Substitutions in a nanobody against a bacterial antibiotic biosynthesis monooxygenase

The target is a bacterial antibiotic biosynthesis monooxygenase: MVIVVFGTKMRADADLEDYARHSQRMRELVQQIPGFISIKGFVGEDGEEISIARFDSESAVKAWRSHPEHLLTQRRAREIFYASYWVQVCHTVRDYEWGLDTGRVNRFAASRDSG

The starting nanobody, numbered sequentially rather than by an antibody scheme, is: QVQLVESGGGLVQAGDSLRLSCAASGRTSILFAMAWFRQAPGKEREFVAAINLDGGSTYYADSVRGRFTISKDNAKNTVNLRMNSLKSEDTAIYYCAASAAPFERYLPNEKVYLYWGQGTQVTVSS

Folding the sequences together gives this model.
Amino acid sequence: MVIVVFGTKMRADADLEDYARHSQRMRELVQQIPGFISIKGFVGEDGEEISIARFDSESAVKAWRSHPEHLLTQRRAREIFYASYWVQVCHTVRDYEWGLDTGRVNRFAASRDSG
Amino acid sequence: QVQLVESGGGLVQAGDSLRLSCAASGRTSILFAMAWFRQAPGKEREFVAAINLDGGSTYYADSVRGRFTISKDNAKNTVNLRMNSLKSEDTAIYYCAASAAPFERYLPNEKVYLYWGQGTQVTVSS
């Protein structure tokens, strides 16, 4: 599994309605990428916005990163929306959850490629 | 496409309670937040309450804080607004709205909501 962490700070003069329209389109498109799992957004106390996107493979991330509409939107976002951004692309080494009712449950099938 | 359907509106007396529900259907996995707005006759639409669908954080307009409670039911893709201690000034059409944009600090701003329901009438008589 590959995780993309994307942090942004918006320009003070960014058009929020226009940004919301672009964000909606990107979220619609990414769901069509085979291997997309999920995306979740957060806002820090300093106003930084962080998104965590999960894909089942590097090829899924590459398909999304190279998508023509995504590339155009990223370029425009640098020009008119973002004051700054950073990106980290990570490989999952361990994945589990713990719940009060379920206990620990491992979610990562790392041995899939052993065959 | 996201579709939002409000229910639970009606006529009540001042001091009563009422519960509004908003059911979301379609591509709901893209949604970041859901909110309630309201519009009284001759007035501009105003923010009432919002909820972050991932973390459950809630936000309220000052005029309803302490009286209204927004909550979500993840199993049914439903957001509820429980309205207690209703006043005649709460009379309005209540709209459910949803946003896919991941910017929590702008949740009171109607411009970040691209999906809207048709509205449900709430009338509070004295």
């Amino acid at each position: 599994m590959v995780i993309v962490v994307f942090g942004t700070k918006m320009r003070a003069d960014a058009d929020l309605e226009d940004y919301a329209r672009h964000s909606q389109r990107m979220r619609e498109l990414v769901q069509q990428i085979p291997g997309f799992i999920s995306i979740k957004g957060f806002v820090g106390e300093d106003g930084e916005e962080i998104s965590i996107a999960r894909f089942d493979s590097e090829s899924a991330v590459k398909a999304w990163r190279s998508h023509p509409e995504h590339l155009l939107t990223q370029r425009r976002a640098r020009e008119i929306f973002y004051a700054s951004y950073w990106v980290q692309v990570c490989h999952t080494v361990r994945d589990y959850e713990w719940g009060l009712d379920t206990g620990r449950v491992n979610r990562f099938a790392a041995s899939r490629d052993s065959g | 496409q996201v579709q939002l359907v409000e229910s639970g509106g009606g006529l009540v007396q001042a001091g009563d309670s009422l519960r509004l529900s908003c059911a979301a259907s379609g591509r709901t996995s893209i949604l970041f937040a859901m909110a309630w707005f309201r519009q009284a006759p001759g007035k501009e639409r105003e923010f009432v309450a919002a909820i972050n669908l991932d973390g459950g954080s809630t936000y309220y307009a000052d005029s309803v804080r302490g009286r209204f409670t927004i909550s979500k039911d993840n199993a049914k893709n439903t957001v509820n607004l429980r309205m207690n201690s209703l006043k005649s000034e709460d009379t309005a059409i209540y709209y459910c709205a949803a946003s896919a944009a991941p910017f929590e600090r702008y949740l009171p701003n109607e411009k970040v909501y691209l999906y809207w329901g048709q509205g449900t009438q709430v009338t509070v008589s004295s």

All structures and binding outcomes here are computed predictions, not measurements.

Trial 1 makes Y106F and N109K in the binder's CDR3. Tyr106 rests against target Leu16, which Asn109 only grazes. This form is predicted to perform worse than the starting design, which remains the current lead. The variant has no reliably modelled complex, so the contacts cannot show whether the missing hydroxyl or the added charge is responsible.

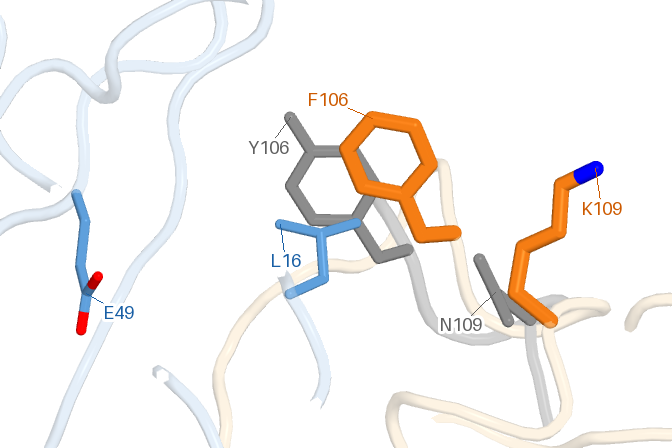
Y106F and N109K near target Leu16 and Glu49, with old side chains in gray, new ones in orange and target residues in blue. Throughout, dashed lines are the polar contacts of just the one model drawn; the text follows the consensus of the predictions, so the two can differ.

Trial 2 makes F32E in CDR1, where Phe32 lies against Gly41 on a target strand. The variant is expected to be less able to bind and is dropped. Its placement on the target is uncertain. In this background, a flat ring may cover the small glycine better than a carboxylate, which is costly to remove from water.

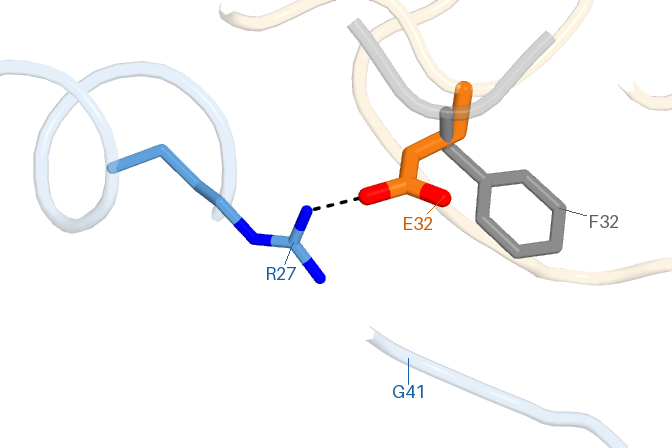
F32E, shown with target Arg27 and Gly41.

Trial 3 combines A101V, V112I and Y115I in CDR3. Along a target helix, binder Ala101 contacts Ala20, binder Val112 contacts Leu16, and binder Tyr115 lies against Gln24 and hydrogen bonds to it. Predicted binding is greatly improved, and this becomes the current lead. Val101 reaches target Tyr19, while Ile112 and Ile115 only brush the helix. Elsewhere, binder Phe32 gains target Ile39, and binder Asp54 gains target Phe42 and a hydrogen bond to the Gly41 backbone, although binder Phe103 and Leu114 lose some helix contact. The nanobody may be settling more favorably against the strands, but no single substitution can be credited.

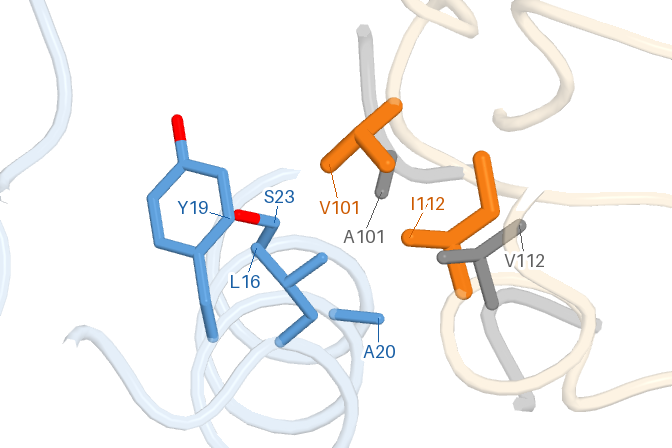
A101V and V112I beside target Leu16, Tyr19, Ala20 and Ser23.

Trial 4 makes I30F and F32L in CDR1 and G55L in CDR2. Ile30 sits on target Gln24, Arg27 and Glu28, Phe32 covers target Arg27 and Ile39 through Gly41, and Gly55 grazes target Phe42. This form is predicted to perform worse than the current lead and is set aside. Phe30 keeps the same partners and Leu55 meets target Phe42, but Leu32 retains only Arg27, and binder Asp54 and Pro102 lose their hold on Phe42. These losses may outweigh the gains, which include a salt bridge from binder Arg105 to target Glu49.

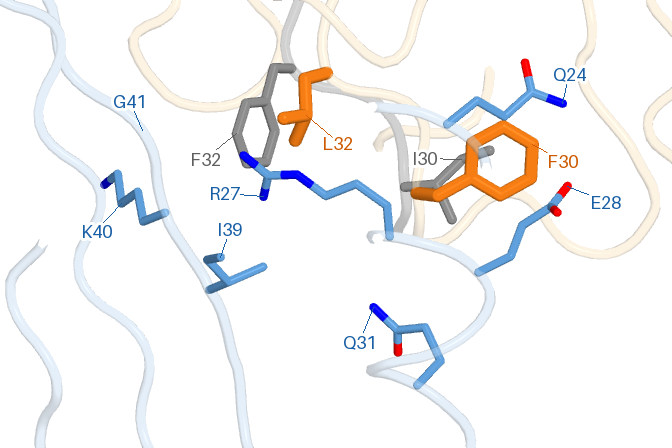
I30F and F32L with target Gln24, Arg27, Glu28 and Ile39 through Gly41.

Trial 5 makes D54L in CDR2 with R105F and L114Y in CDR3. Asp54 contacts target Lys40 and Phe42 and hydrogen bonds to the Gly41 backbone. Arg105 forms a salt bridge with target Glu45, and Leu114 rests on target Ala20 and Arg21. The variant is expected to be far less able to bind and is discarded. No dependable pose emerges. Replacing charged residues that face opposite charges with hydrophobic ones is a plausible cause, though Tyr114 could also contribute.

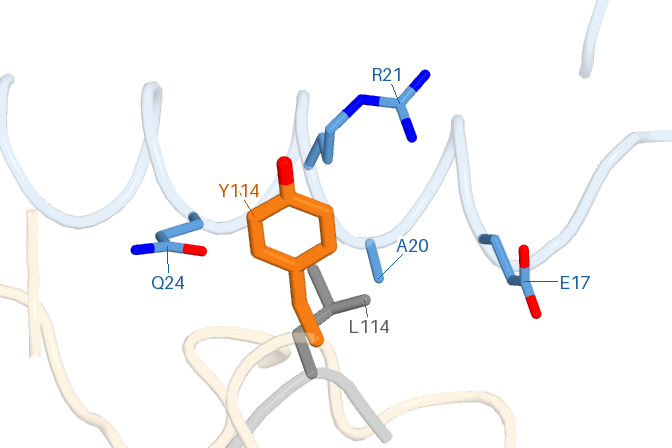
L114Y among target Glu17, Ala20, Arg21 and Gln24.

Trial 6 pairs I30F with R105Y. Ile30 lies across target Gln24, Arg27 and Glu28, while Arg105 pairs with target Glu45. Predicted binding is greatly weakened, so the current lead stands. Again the complex cannot be modelled with confidence. Both variants lacking Arg105 fare badly, which suggests that this acidic patch prefers a positive partner, although neither changes the arginine alone.

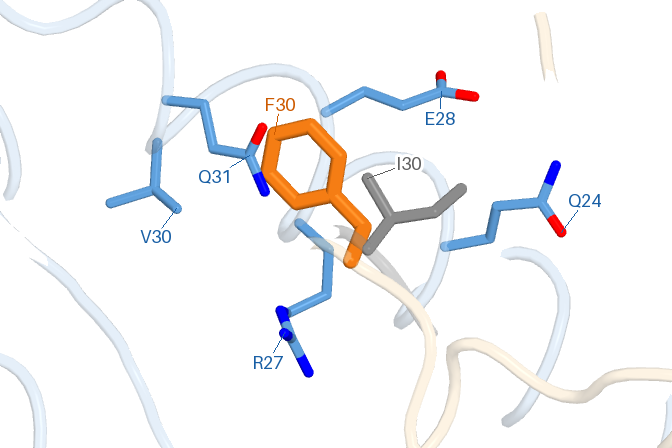
I30F, with the variant laid onto the earlier design's pose, near target Gln24, Arg27, Glu28 and Gln31.

Trial 7 makes E104A in CDR3, where Glu104 leans on target Val43. This form is predicted to perform better than the current lead and replaces it. Ala104 hardly reaches Val43, but its neighbor Phe103 gains target Gly41, Val43 and Glu49, while binder Phe32 draws away from target Arg27, Ile39 and Lys40. Removing a negative charge beside a hydrophobic residue and an acidic patch probably lets the loop seat its aromatic ring better.

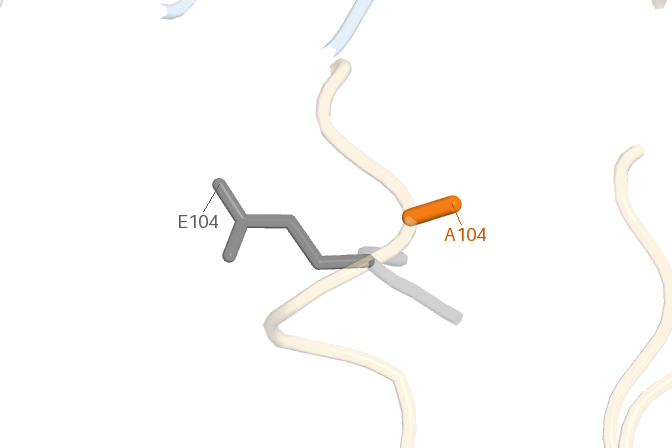
E104A, with the old binder laid onto the new pose and no target residue near enough to draw.

Trial 8 combines F32E with P102L. Phe32 now only grazes target Arg27, and Pro102 in CDR3 lightly touches target Arg27, Gly41 and Phe42. The variant is expected to be better able to bind, and both substitutions join the current lead. Glu32 forms a salt bridge with target Arg27, and Leu102 makes hydrophobic contact with target Ile39, though binder Val101 loses target Tyr19. F32E was unfavorable alone in the starting design. Here the ring has little contact left to lose, which may explain the difference, but Leu102 could also be supplying the gain.

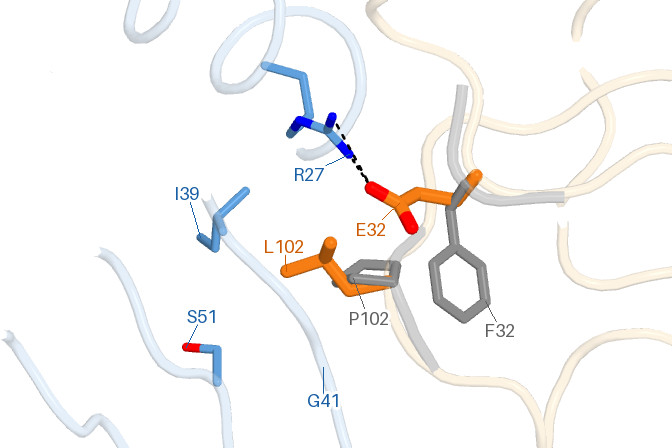
P102L and F32E with target Arg27, Ile39, Gly41 and Ser51.

Trial 9 makes S29V in CDR1 and F103N in CDR3. Ser29 hydrogen bonds to target Gln31 through both backbone and side chain, and Phe103 spreads over target Gly41, Phe42, Val43, Glu49 and Ile50. Modelled binding is greatly weakened, and neither substitution is kept. Val29 lies on target Gln24, Arg27 and Glu28 without the Gln31 bonds. Asn103 hydrogen bonds to target Glu49 and the Gly47 backbone but covers less of the strands. The new polar bonds apparently cannot repay the combined loss of ring and hydroxyl.

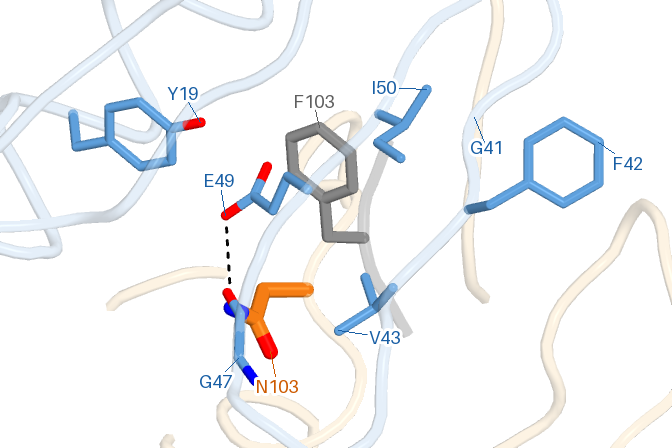
F103N with target Gly41 through Val43, Gly47, Glu49 and Ile50.

Trial 10 makes L102P and Y106K. Leu102 touches target Ile39, while Tyr106 rests on target Leu16 and Glu49 and hydrogen bonds to the latter. This form is predicted to perform worse than the current lead, which stays. Pro102 lies toward target Phe42, Val43 and Glu49, binder Phe103 loses target Gly41 and Val43, and Lys106 finds no lasting partner despite its positive charge. The loop seems to shift, and either substitution could be the cause.

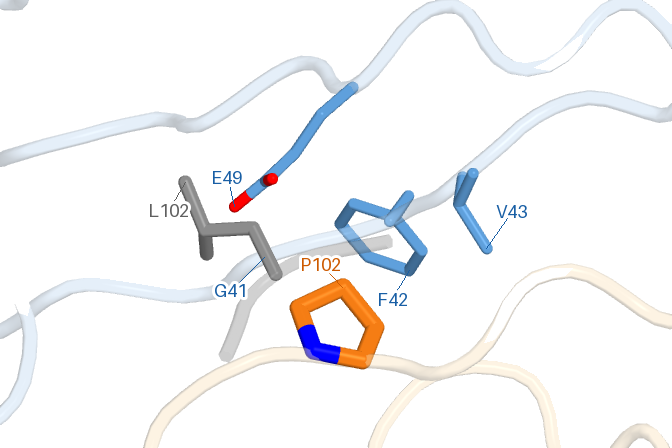
L102P, with the old binder laid onto the new pose, near target Gly41, Phe42, Val43 and Glu49.

Trial 11 combines I30V, Y106I and N109T. Ile30 contacts target Gln24, Arg27 and Glu28, Tyr106 spans target Leu16 and Glu49, and Asn109 just reaches Leu16. The variant is expected to be far less able to bind and is dropped. Val30 loses target Gln24, Ile106 makes no consistent contact, and Thr109 stays marginal. Binder Arg105 also loses its packing against target Glu49 and its bond to the Gly47 backbone, so the tyrosine may help hold its neighbor in place.

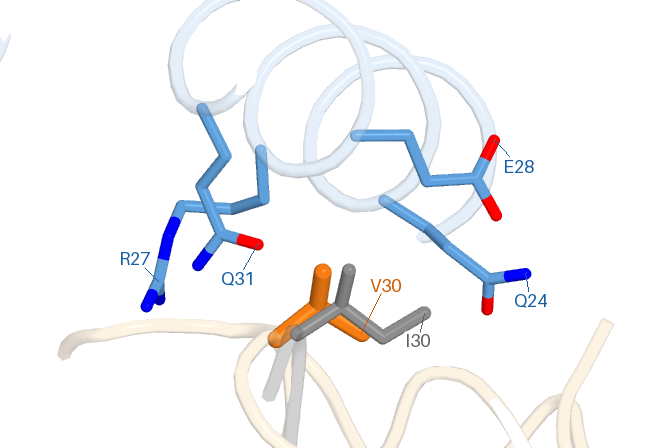
I30V beside target Gln24, Arg27, Glu28 and Gln31.

Trial 12 makes S29T and L102F, where Ser29 hydrogen bonds to target Gln31 and Leu102 meets target Ile39. With these in the current lead, predicted binding is weakened, so they are not retained. Thr29 preserves the Gln31 bonds, and Phe102 reaches target Gly41 and Ser51 as well as Ile39. The contacts do not explain the decline.

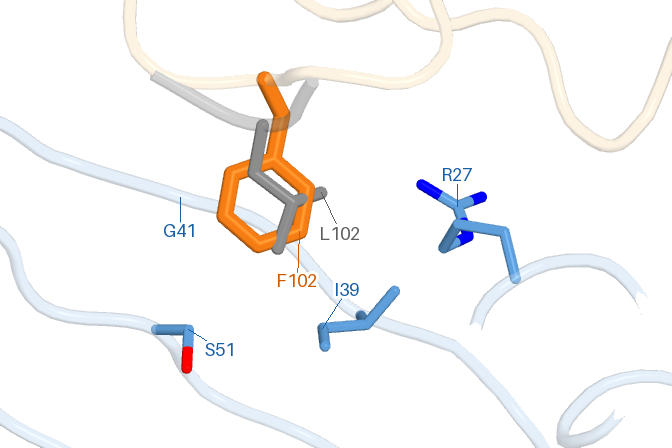
L102F with target Arg27, Ile39, Gly41 and Ser51.

Trial 13 makes Y106D alone, replacing the ring that lies on target Leu16 and hydrogen bonds to target Glu49. This form is predicted to perform far worse than the current lead and is rejected. Asp106 only skims Leu16, and over in CDR1, Ser29 loses its bonds to target Gln31. Aspartate is probably too short to fill the space and may be repelled by Glu49. This isolates the value of Tyr106, in keeping with the declines in variants carrying phenylalanine, lysine or isoleucine there.

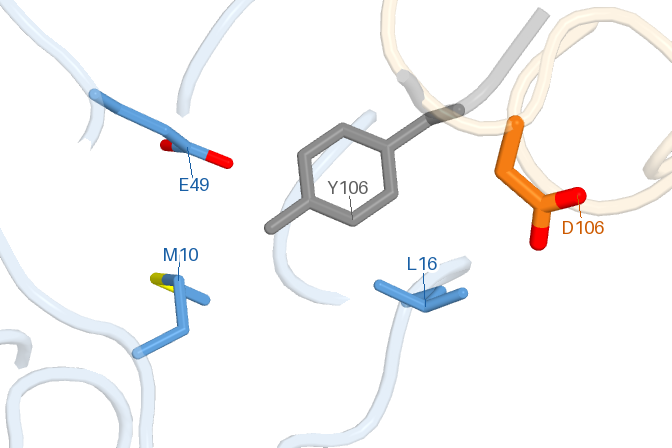
Y106D near target Met10, Leu16 and Glu49.

Trial 14 makes S29D, L102S and F103R. Ser29 bonds to target Gln31, Leu102 touches target Ile39, and Phe103 covers the target strands around Val43 and Glu49. The variant is expected to be far less able to bind, leaving the current lead in place. Asp29 and Ser102 make only glancing contact. Arg103 reaches target Thr8 and Met10 and forms a salt bridge with Glu49, while binder Arg105 loses contacts with target Val43, Gly47 and Glu49. The arginines may compete for one site, with hydrophobic packing given up as well.

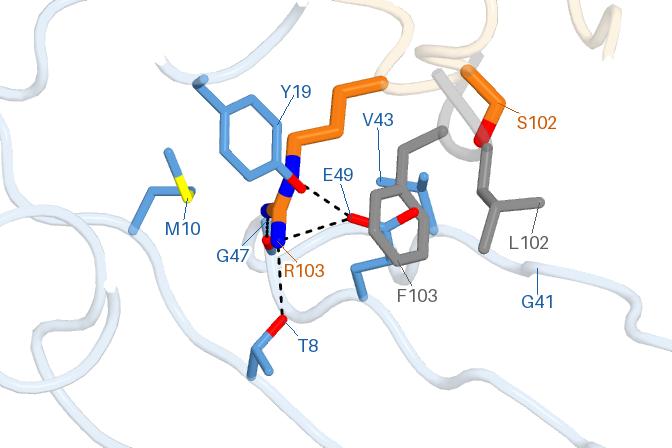
F103R and L102S with target Thr8, Met10, Val43, Gly47 and Glu49.

Trial 15 makes K111Y in CDR3, where Lys111 lies against target Glu17. Predicted binding is greatly weakened, and lysine stays. Tyr111 has no stable partner, and the distant bonds from binder Ser29 to target Gln31 disappear. Although no salt bridge is modelled for the lysine, its attraction to the glutamate may help orient the whole nanobody.

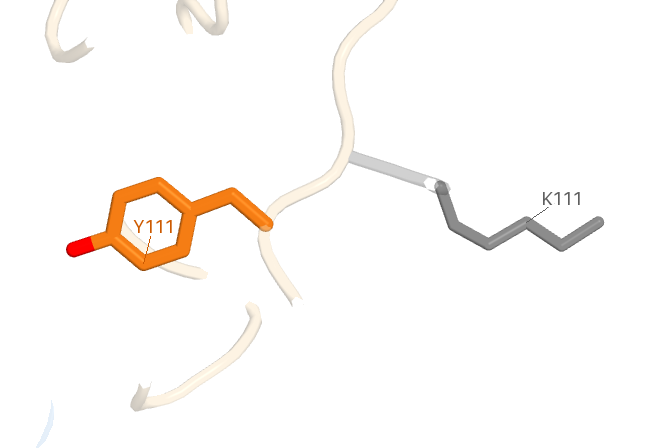
K111Y, with the old binder laid onto the new pose and no target residue near enough to draw.

Trial 16 pairs I30L with V101A. Ile30 contacts target Gln24, Arg27 and Glu28, and Val101 sits on target Ala20. This form is predicted to perform far worse than the current lead and is not kept. Leu30 holds only Glu28, and Ala101 makes no persistent contact. Both substitutions thin the packing along the target helix, which is the likely cost.

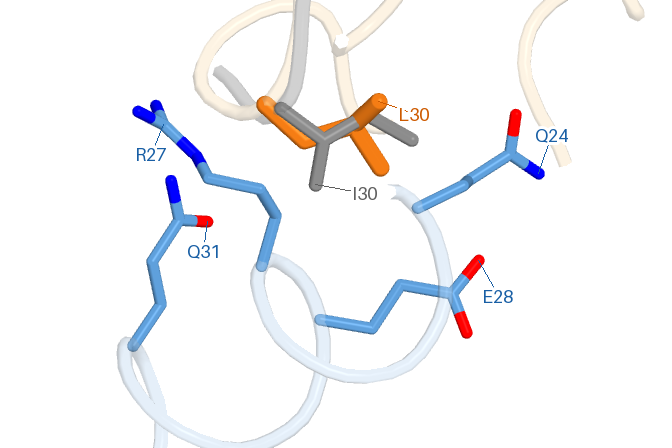
I30L with target Gln24, Arg27, Glu28 and Gln31.

Trial 17 makes S29D and L102V, changing the binder's partners for target Gln31 and Ile39 respectively. The variant is expected to be far less able to bind and is dropped. Asp29 keeps the backbone hydrogen bond but loses the side-chain one, and the shorter Val102 touches target Gly41 instead of Ile39. Either loss could matter, as could a new negative charge near target Glu28.

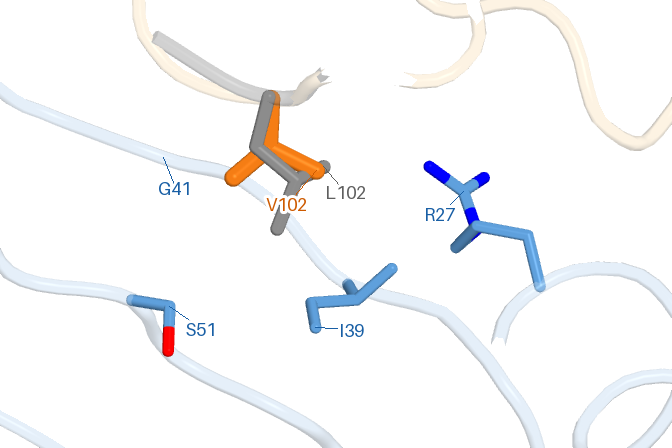
L102V beside target Arg27, Ile39, Gly41 and Ser51.

Trial 18 makes I30Y, where Ile30 lies across target Gln24, Arg27 and Glu28. Predicted binding is essentially unchanged, so the current lead keeps isoleucine. Tyr30 covers the same residues, although binder Asp54 loses its packing against target Lys40. The position appears to tolerate a larger side chain that maintains the helix contacts.

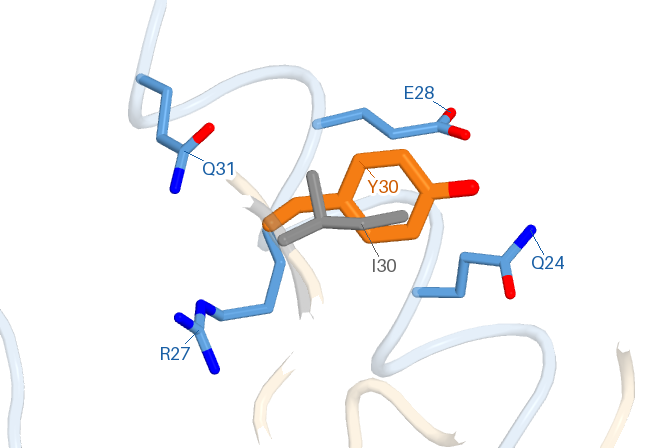
I30Y against target Gln24, Arg27, Glu28 and Gln31.

The best design overall comes from trial 8 and carries F32E, A101V, P102L, E104A, V112I and Y115I. Its interface is confidently modelled, and it is predicted to bind far better than the starting nanobody.

Its sequence is: QVQLVESGGGLVQAGDSLRLSCAASGRTSILEAMAWFRQAPGKEREFVAAINLDGGSTYYADSVRGRFTISKDNAKNTVNLRMNSLKSEDTAIYYCAASAVLFARYLPNEKIYLIWGQGTQVTVSS

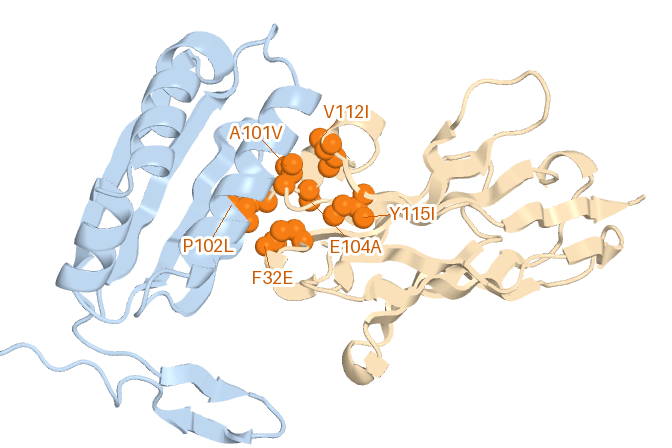
The whole final complex, with the target in pale blue, the binder in pale orange and side chains that differ from the start as orange spheres.

Along the target's helical face, the predictions favor hydrophobic packing flanked by matched polar groups. Binder position 30 suits isoleucine or tyrosine across target Gln24, Arg27 and Glu28, while binder Ala100, Val101 and Leu114 together cover target Ala20, Arg21 and Gln24. At one end, binder Ser29 hydrogen bonds to target Gln31, and at the other, binder Lys111 faces target Glu17. Binder Glu32 pairs with target Arg27, but is favored only in the later background where it arrives with Leu102.

On the strands, the predictions favor binder Leu102 against target Ile39, the broad ring of binder Phe103 around target Val43, and a small neutral residue at binder position 104. Binder Asp54 complements target Lys40, and binder Arg105 and Tyr106 both engage target Glu49. The evidence is cleanest for Ala104, Tyr106 and Lys111, whose positions were changed alone, while most other preferences rest on combined substitutions. The predictions argue against acidic residues at binder positions 104 and 106, against swapping well-matched charges for hydrophobic groups, and against shortening the side chains at 101 and 102 or trading the ring at 103 for a polar group, even when new hydrogen bonds appear.